# Designing a nanobody against a HicB-like antitoxin

The target is a HicB-like antitoxin domain-containing protein from Methylomicrobium.

Target sequence: MKYVAIIEPTNKGFSAYSPDIPGYIAKGVTEESAKDALKEAISYHIEKLREVGLDIPRSYCRAETIDIAT

Starting nanobody, numbered sequentially along the chain: QVQLQESGGGLVQAGGSLRLSCAASGNTDSIISNGWYRQAPGKEREFVAGIWGELTYYADSVKGRFTISRDNAKNTVYLQMNSLKPEDTAVYYCAATLLGSSYDYWGQGTQVTVSS

Predicted structure:
Amino acid sequence: MKYVAIIEPTNKGFSAYSPDIPGYIAKGVTEESAKDALKEAISYHIEKLREVGLDIPRSYCRAETIDIAT
Amino acid sequence: QVQLQESGGGLVQAGGSLRLSCAASGNTDSIISNGWYRQAPGKEREFVAGIWGELTYYADSVKGRFTISRDNAKNTVYLQMNSLKPEDTAVYYCAATLLGSSYDYWGQGTQVTVSS
Repeated sequence: MKYVAIIEPTNKGFSAYSPDIPGYIAKGVTEESAKDALKEAISYHIEKLREVGLDIPRSYCRAETIDIAT
Repeated sequence: QVQLQESGGGLVQAGGSLRLSCAASGNTDSIISNGWYRQAPGKEREFVAGIWGELTYYADSVKGRFTISRDNAKNTVYLQMNSLKPEDTAVYYCAATLLGSSYDYWGQGTQVTVSS
């Protein structure tokens, strides 16, 4: 299962979130540690949802780069 | 580590409302989700509601009647319980899941009693 992750630089490192999981933002000192923290949090949440018999958040979003002619 | 303290339980007539609170202290920045569970006498603890980010989840038996919410500034999670029924009578526990932890943290529980 795959979710889109958005990684943003911050003053003290990086933040990571998924557009399909609103309101949760993970942090790390590097891009990879922020991404890994997000992955861990999503994994734990999915496990919890399965334990209680609830649906997993649907993955809808895609990220693409767009060329801009100048 | 976190500490969780429930409040707001009590005795209410059927059809009434109660609002439970769960105040969190300690390493609250590591909390990734919060939930409410309940346990009636002679039954296993069952899931009631959960919140993760802006996503909320409810057991079928409480959908439309209960609402979970979170105030991040106060590190407090709420359970608004409306249209209460006698079968909602239970001890209600709040729980938190922390990143990197192999187990959930639990409060002591608060009794909710709904009379006919």

All structures and outcomes here come from prediction, and none reflects a measured affinity.

## CDR2 and its neighbors

Problem: The starting nanobody is the first template, the best design so far, on which mutations are made. What does Y57L in its CDR2 do?

Solution: The mutation is computed to be strongly unfavorable. Binder Y57 lies against target L49 and L54, and with leucine there the nanobody has no reliable pose. Leucine is still hydrophobic, so the patch may need tyrosine's broad ring or its hydroxyl.

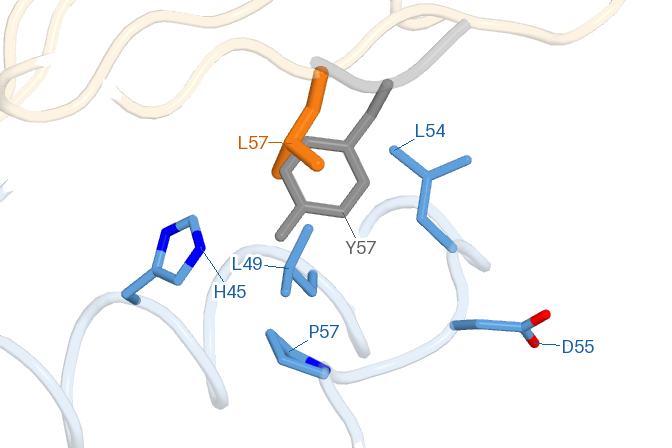
Y57L beside target H45, L49 and L54, with the old side chain gray, the new one orange and target residues blue. Only one of the repeated predictions is pictured each time, with dashes for its possible hydrogen bonds; the text goes by what most predictions agree on, which may be fewer bonds.

Problem: How does the template respond to L55W in CDR2 with S101L in CDR3?

Solution: The pair is computed to be unfavorable. Binder L55 rests on target I21, P22 and P57, while binder S101 only grazes target Y44. Both side chains grow, and the pose becomes uncertain. Crowding is plausible, but either mutation could be responsible.

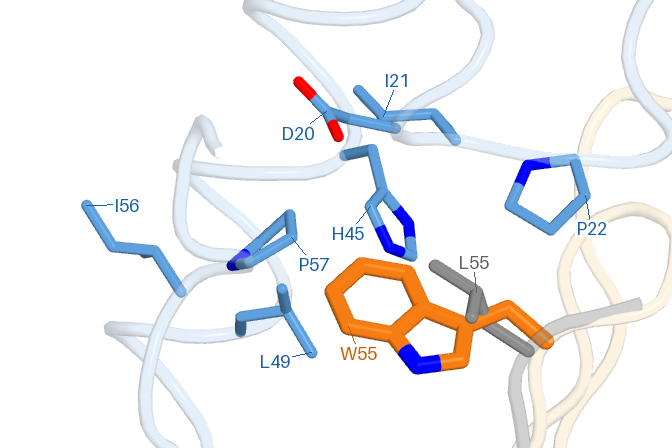
L55W near target I21, P22 and P57.

Problem: What follows from G53K in CDR2 and D104N in CDR3?

Solution: This design is computed to be highly unfavorable, with no dependable pose. Binder G53 skims the target loop at P22, G23 and Y24, where lysine may not fit. Binder D104 forms a salt bridge with target K48, which neutral asparagine cannot do. The two effects cannot be separated.

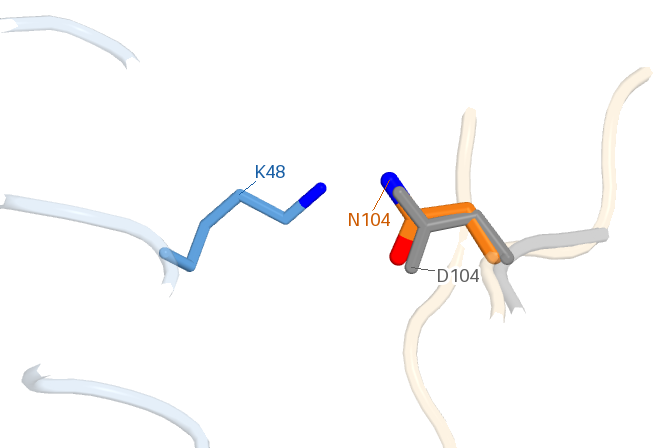
D104N and target K48, with the variant laid onto the template's pose.

Problem: Suppose I32S in CDR1 accompanies W52K in CDR2. What happens?

Solution: The result is computed to be very unfavorable. Binder I32 contacts target Y24, A41 and Y44, and binder W52 contacts target I21, Y24, I42 and H45. The variant cannot be placed with confidence, probably because a small polar residue and a charged one cover this largely nonpolar surface poorly.

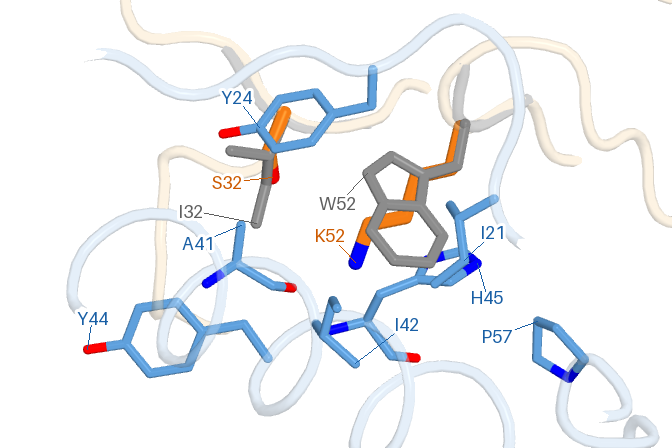
I32S and W52K, laid onto the template's pose, near target I21, Y24, A41, I42, Y44 and H45.

## Along the target's helix

Problem: What is the effect of S33D alone, in CDR1?

Solution: It is computed to be favorable, and this design becomes the template. Serine hardly reaches target H45, whereas aspartate packs against target Y44. Binder W52 gains contact with target A41 and a hydrogen bond to its backbone, and the backbone hydrogen bond of binder E54 moves from target P22 to G23. Binder I32 loses target A41, and framework F47 loses target L54. The benefit may come from this resettling, since no salt bridge appears at D33.

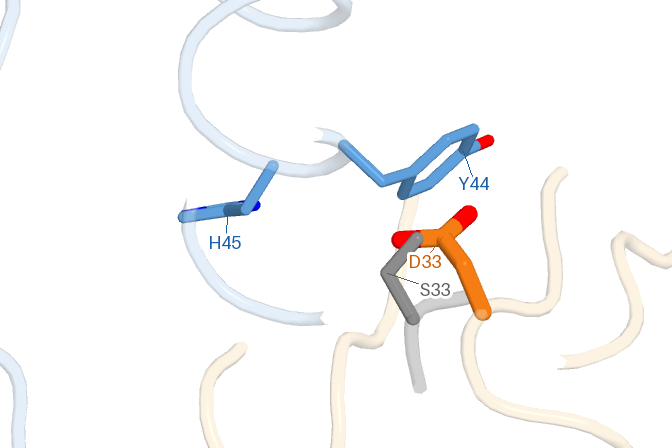
S33D beside target Y44 and H45.

Problem: How do Y57R in CDR2 and G100S and D104N in CDR3 fare together?

Solution: They are computed to be strongly unfavorable and leave no trustworthy pose. Binder Y57 by now lies across target H45, K48, L49 and L54, and the backbone of binder G100 hydrogen-bonds to target E40. Adding arginine near target K48 while removing the charge of its partner, binder D104, could be costly. Serine may also restrict the loop.

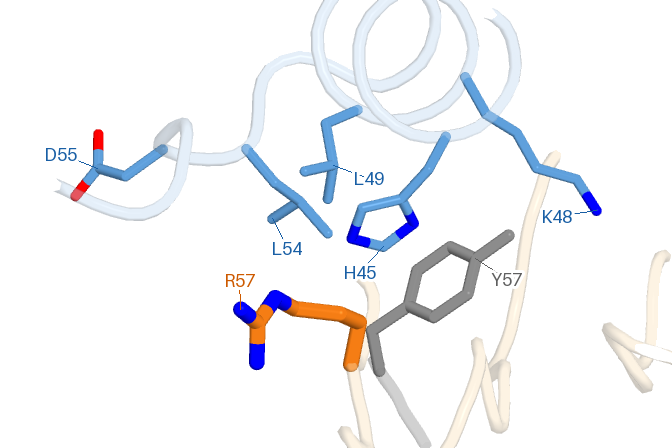
Y57R near target H45, K48, L49 and L54.

Problem: What do W52F in CDR2 and T97D in CDR3 bring?

Solution: The combination is computed to be favorable, and both mutations enter the template. Binder D97 keeps threonine's packing and hydrogen bond with target Y44 and adds a salt bridge to target K48. Binder F52 retains target Y24, A41 and H45, but gives up I21, I42 and the hydrogen bond to A41. Binder I32 and L55 pick up target A41 and I21, respectively. The new charge pair may offset the smaller ring, though neither mutation is tested alone.

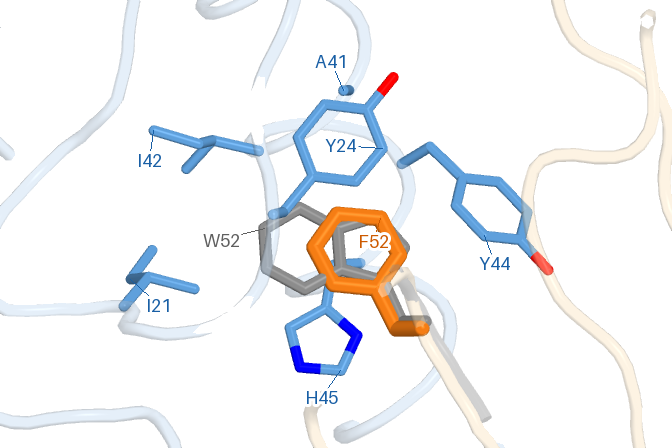
W52F among target I21, Y24, A41, I42, Y44 and H45.

Problem: What comes of D33H in CDR1 with L55A in CDR2?

Solution: This pair is computed to be markedly unfavorable. Binder residue 33 trades target Y44 for K48, and residue 55 leaves target I21 and merely brushes P22. Although binder F52 reaches target I21, binder E54 loses its backbone bond to target G23 and binder Y57 loses target K48. Both the loop and helix contacts seem to suffer.

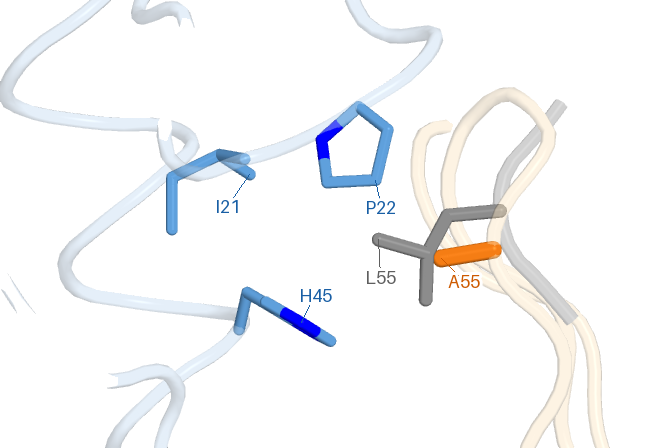
L55A near target I21, P22 and H45.

## CDR3 and its partners

Problem: Binder L99 sits against target E40. What does L99R do?

Solution: The mutation is computed to be unfavorable. Arginine might be expected to pair with the glutamate, but it loses that contact and only grazes target Y24. A nearby opposite charge does not guarantee a salt bridge, and leucine's compact shape apparently fits better.

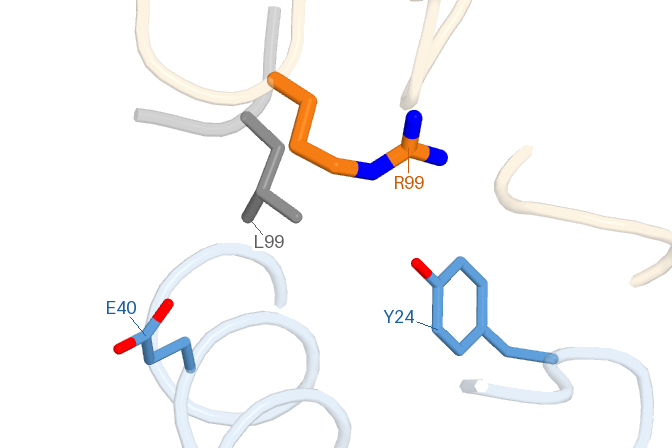
L99R with target Y24 and E40.

Problem: And S101A, two positions along the binder?

Solution: It is computed to be neutral, so the template stays. Neither serine nor alanine has a lasting contact with the target, which suggests that the hydroxyl contributes little.

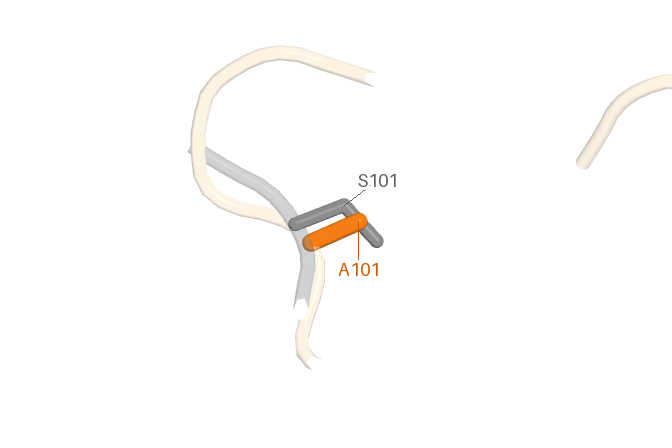
S101A, with no target residue close enough to draw.

Problem: What happens with F52W and T56P in CDR2 plus D97G in CDR3?

Solution: The design is computed to be favorable, and all three mutations are carried forward. Binder W52 recovers target I21 and I42 and the hydrogen bond to the A41 backbone, which phenylalanine has no ring NH to donate. Binder G97 gives up the salt bridge and hardly touches target Y44, but binder D104 now hydrogen-bonds to that tyrosine. Binder L99 gains target A37 and binder G100 bonds to target E40, while binder E54 and L55 lose packing on target G23 and I21.

Neither threonine nor proline at binder position 56 makes a steady contact. Proline may stiffen CDR2 and glycine may let CDR3 settle, but no single mutation can take the credit.

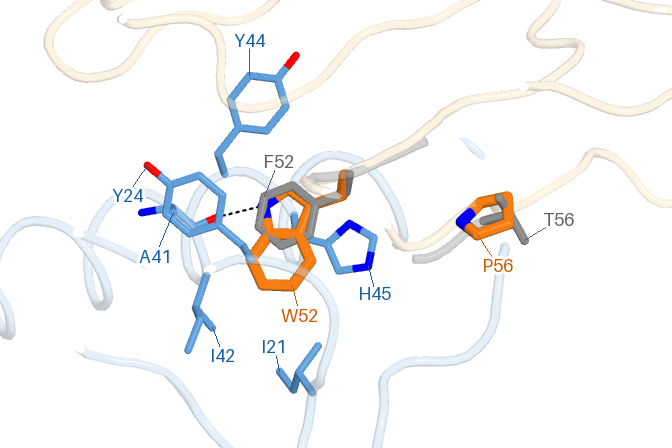
F52W and T56P, with target I21, Y24, A41, I42, Y44 and H45.

Problem: How does the new template take Y58V in CDR2 with L99M and D104G in CDR3?

Solution: These mutations are computed to be strongly unfavorable. The pose shifts, and binder residue 99 moves from target A37 and E40 to Y24, I25, A26 and A41. Binder G104 loses all of aspartate's contacts with target Y44 and K48, and framework Y37 loses its hydrogen bond to target K48. Binder residue 58 stays marginal, so the CDR3 mutations are the likelier cause.

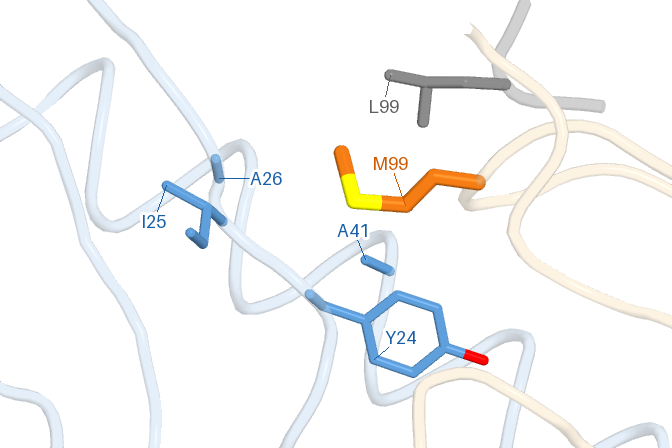
L99M near target Y24, I25, A26 and A41, with the old binder laid onto the new pose.

Problem: What about D33S in CDR1, L55Y in CDR2 and G97D in CDR3?

Solution: A large unfavorable effect is computed. Binder D97 again forms a salt bridge with target K48, and binder Y55 packs on target P22. However, binder S33 loses target Y44, binder W52 loses its hydrogen bond to target A41, and binder Y37 and Y57 lose target K48. The salt bridge and a few other new contacts apparently do not compensate.

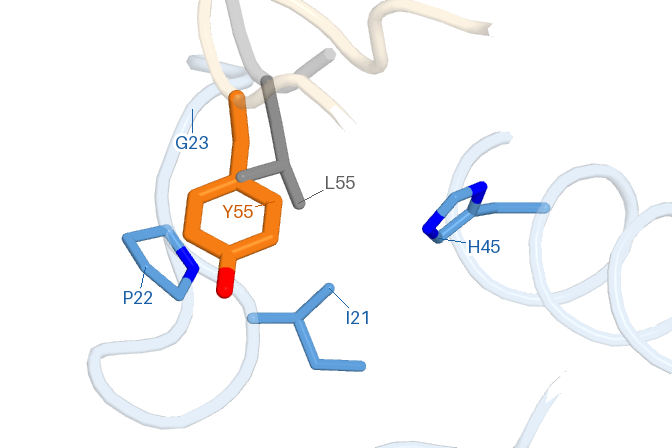
L55Y beside target I21, P22, G23 and H45.

## Rings and branched side chains in the CDRs

Problem: What does Y57M do on its own in CDR2?

Solution: It is computed to be highly unfavorable, and no reliable pose emerges. Tyrosine spans target H45, K48, L49 and L54. Flexible methionine, like leucine earlier, seems unable to replace that flat surface.

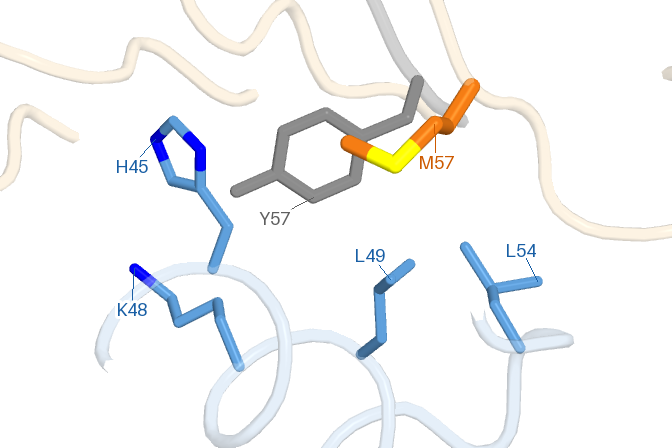
Y57M near target H45, K48, L49 and L54.

Problem: How does Y57H in CDR2 fare alongside G97L in CDR3?

Solution: This design is computed to be very unfavorable, again without a credible pose. Histidine offers a smaller, more polar ring to target L49 and L54, while leucine adds bulk where glycine skims target Y44. Either could do the damage.

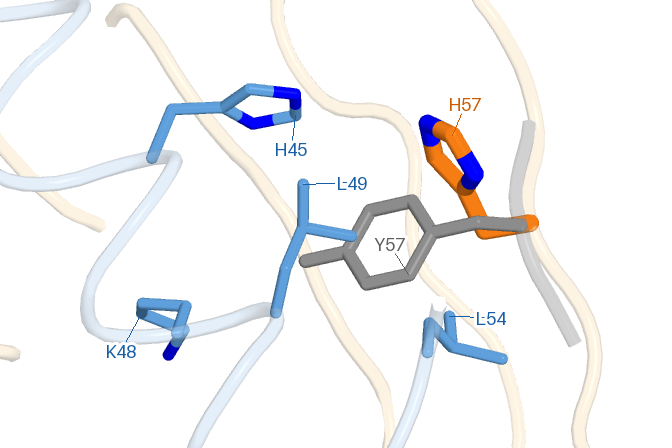
Y57H near target H45, K48, L49 and L54.

Problem: What results from I32Y in CDR1 and L99V in CDR3?

Solution: Together they are computed to be strongly unfavorable. Binder Y32 contacts target Y24, A41 and Y44 just as isoleucine does. The shorter V99 loses target A37 and only brushes Y24 and E40. That loss may matter, although unchanged partners do not prove that tyrosine fits equally well.

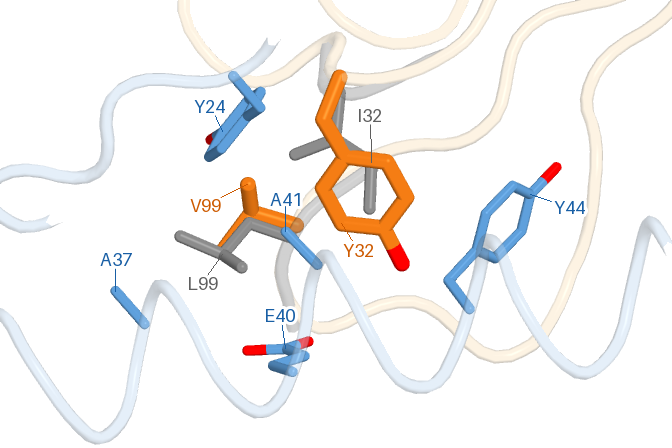
I32Y and L99V with target Y24, A37, E40, A41 and Y44.

Problem: What does I32T do by itself in CDR1?

Solution: The mutation is computed to be strongly unfavorable. Threonine keeps only target Y24, and the pose shifts. Binder D33 leaves target Y44 for a hydrogen bond to Y24 and a salt bridge to K48, while binder W52 loses target I21 and binder Y37 loses target K48. Isoleucine's nonpolar bulk probably helps hold the nanobody in position.

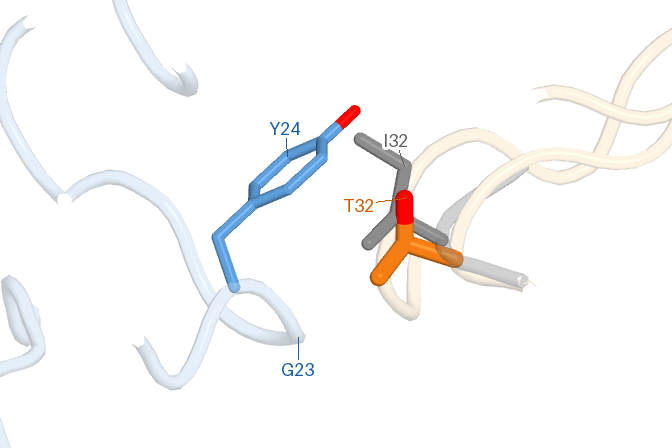
I32T near target G23 and Y24, with the old binder laid onto the new pose.

Problem: What is the effect of Y58L in CDR2?

Solution: The change is computed to be neutral, and the template is kept. Both side chains scarcely reach target L54, which may explain why this tyrosine is replaceable while binder Y57 is so sensitive.

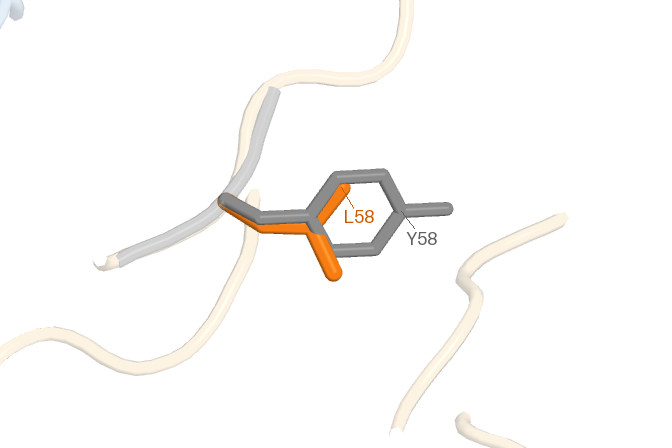
Y58L, with no target residue near enough to draw.

## What the target asks of a binder

The best design carries S33D, T56P and T97G relative to the start. It is computed to be much more favorable than the starting nanobody, with a confidently predicted interface.

Its sequence: QVQLQESGGGLVQAGGSLRLSCAASGNTDSIIDNGWYRQAPGKEREFVAGIWGELPYYADSVKGRFTISRDNAKNTVYLQMNSLKPEDTAVYYCAAGLLGSSYDYWGQGTQVTVSS

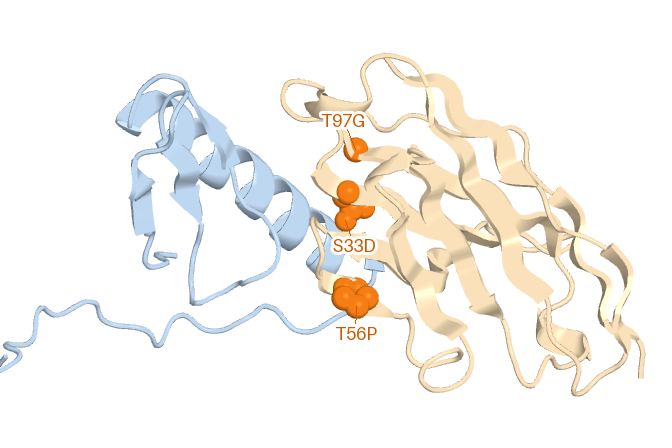
The whole final complex, with the target pale blue, the binder pale orange and side chains that differ from the start as orange spheres.

The predictions favor nonpolar cover where the target's loop meets its helix. Binder I32 supplies this at target Y24, A41 and Y44. Binder position 52 suits an aromatic ring, with tryptophan reaching furthest and bonding to the backbone of target A41. Further along, they favor tyrosine at binder 57 over target H45, K48, L49 and L54, with framework F47 against target V52, and leucine at binder 99 against target A37 and E40.

The favored polar arrangement places binder D33 against target Y44, binder D104 at target Y44 and K48, and framework Y37 at target K48, although D104 is never mutated alone and Y37 not at all. Backbone hydrogen bonds join binder E54 to target G23 and binder G100 to target E40. Binder positions 58 and 101 tolerate Y58L and S101A.

The predictions argue against replacing binder Y57, making position 32 small and polar, putting arginine at 99, or accepting a new salt bridge at the expense of the central packing.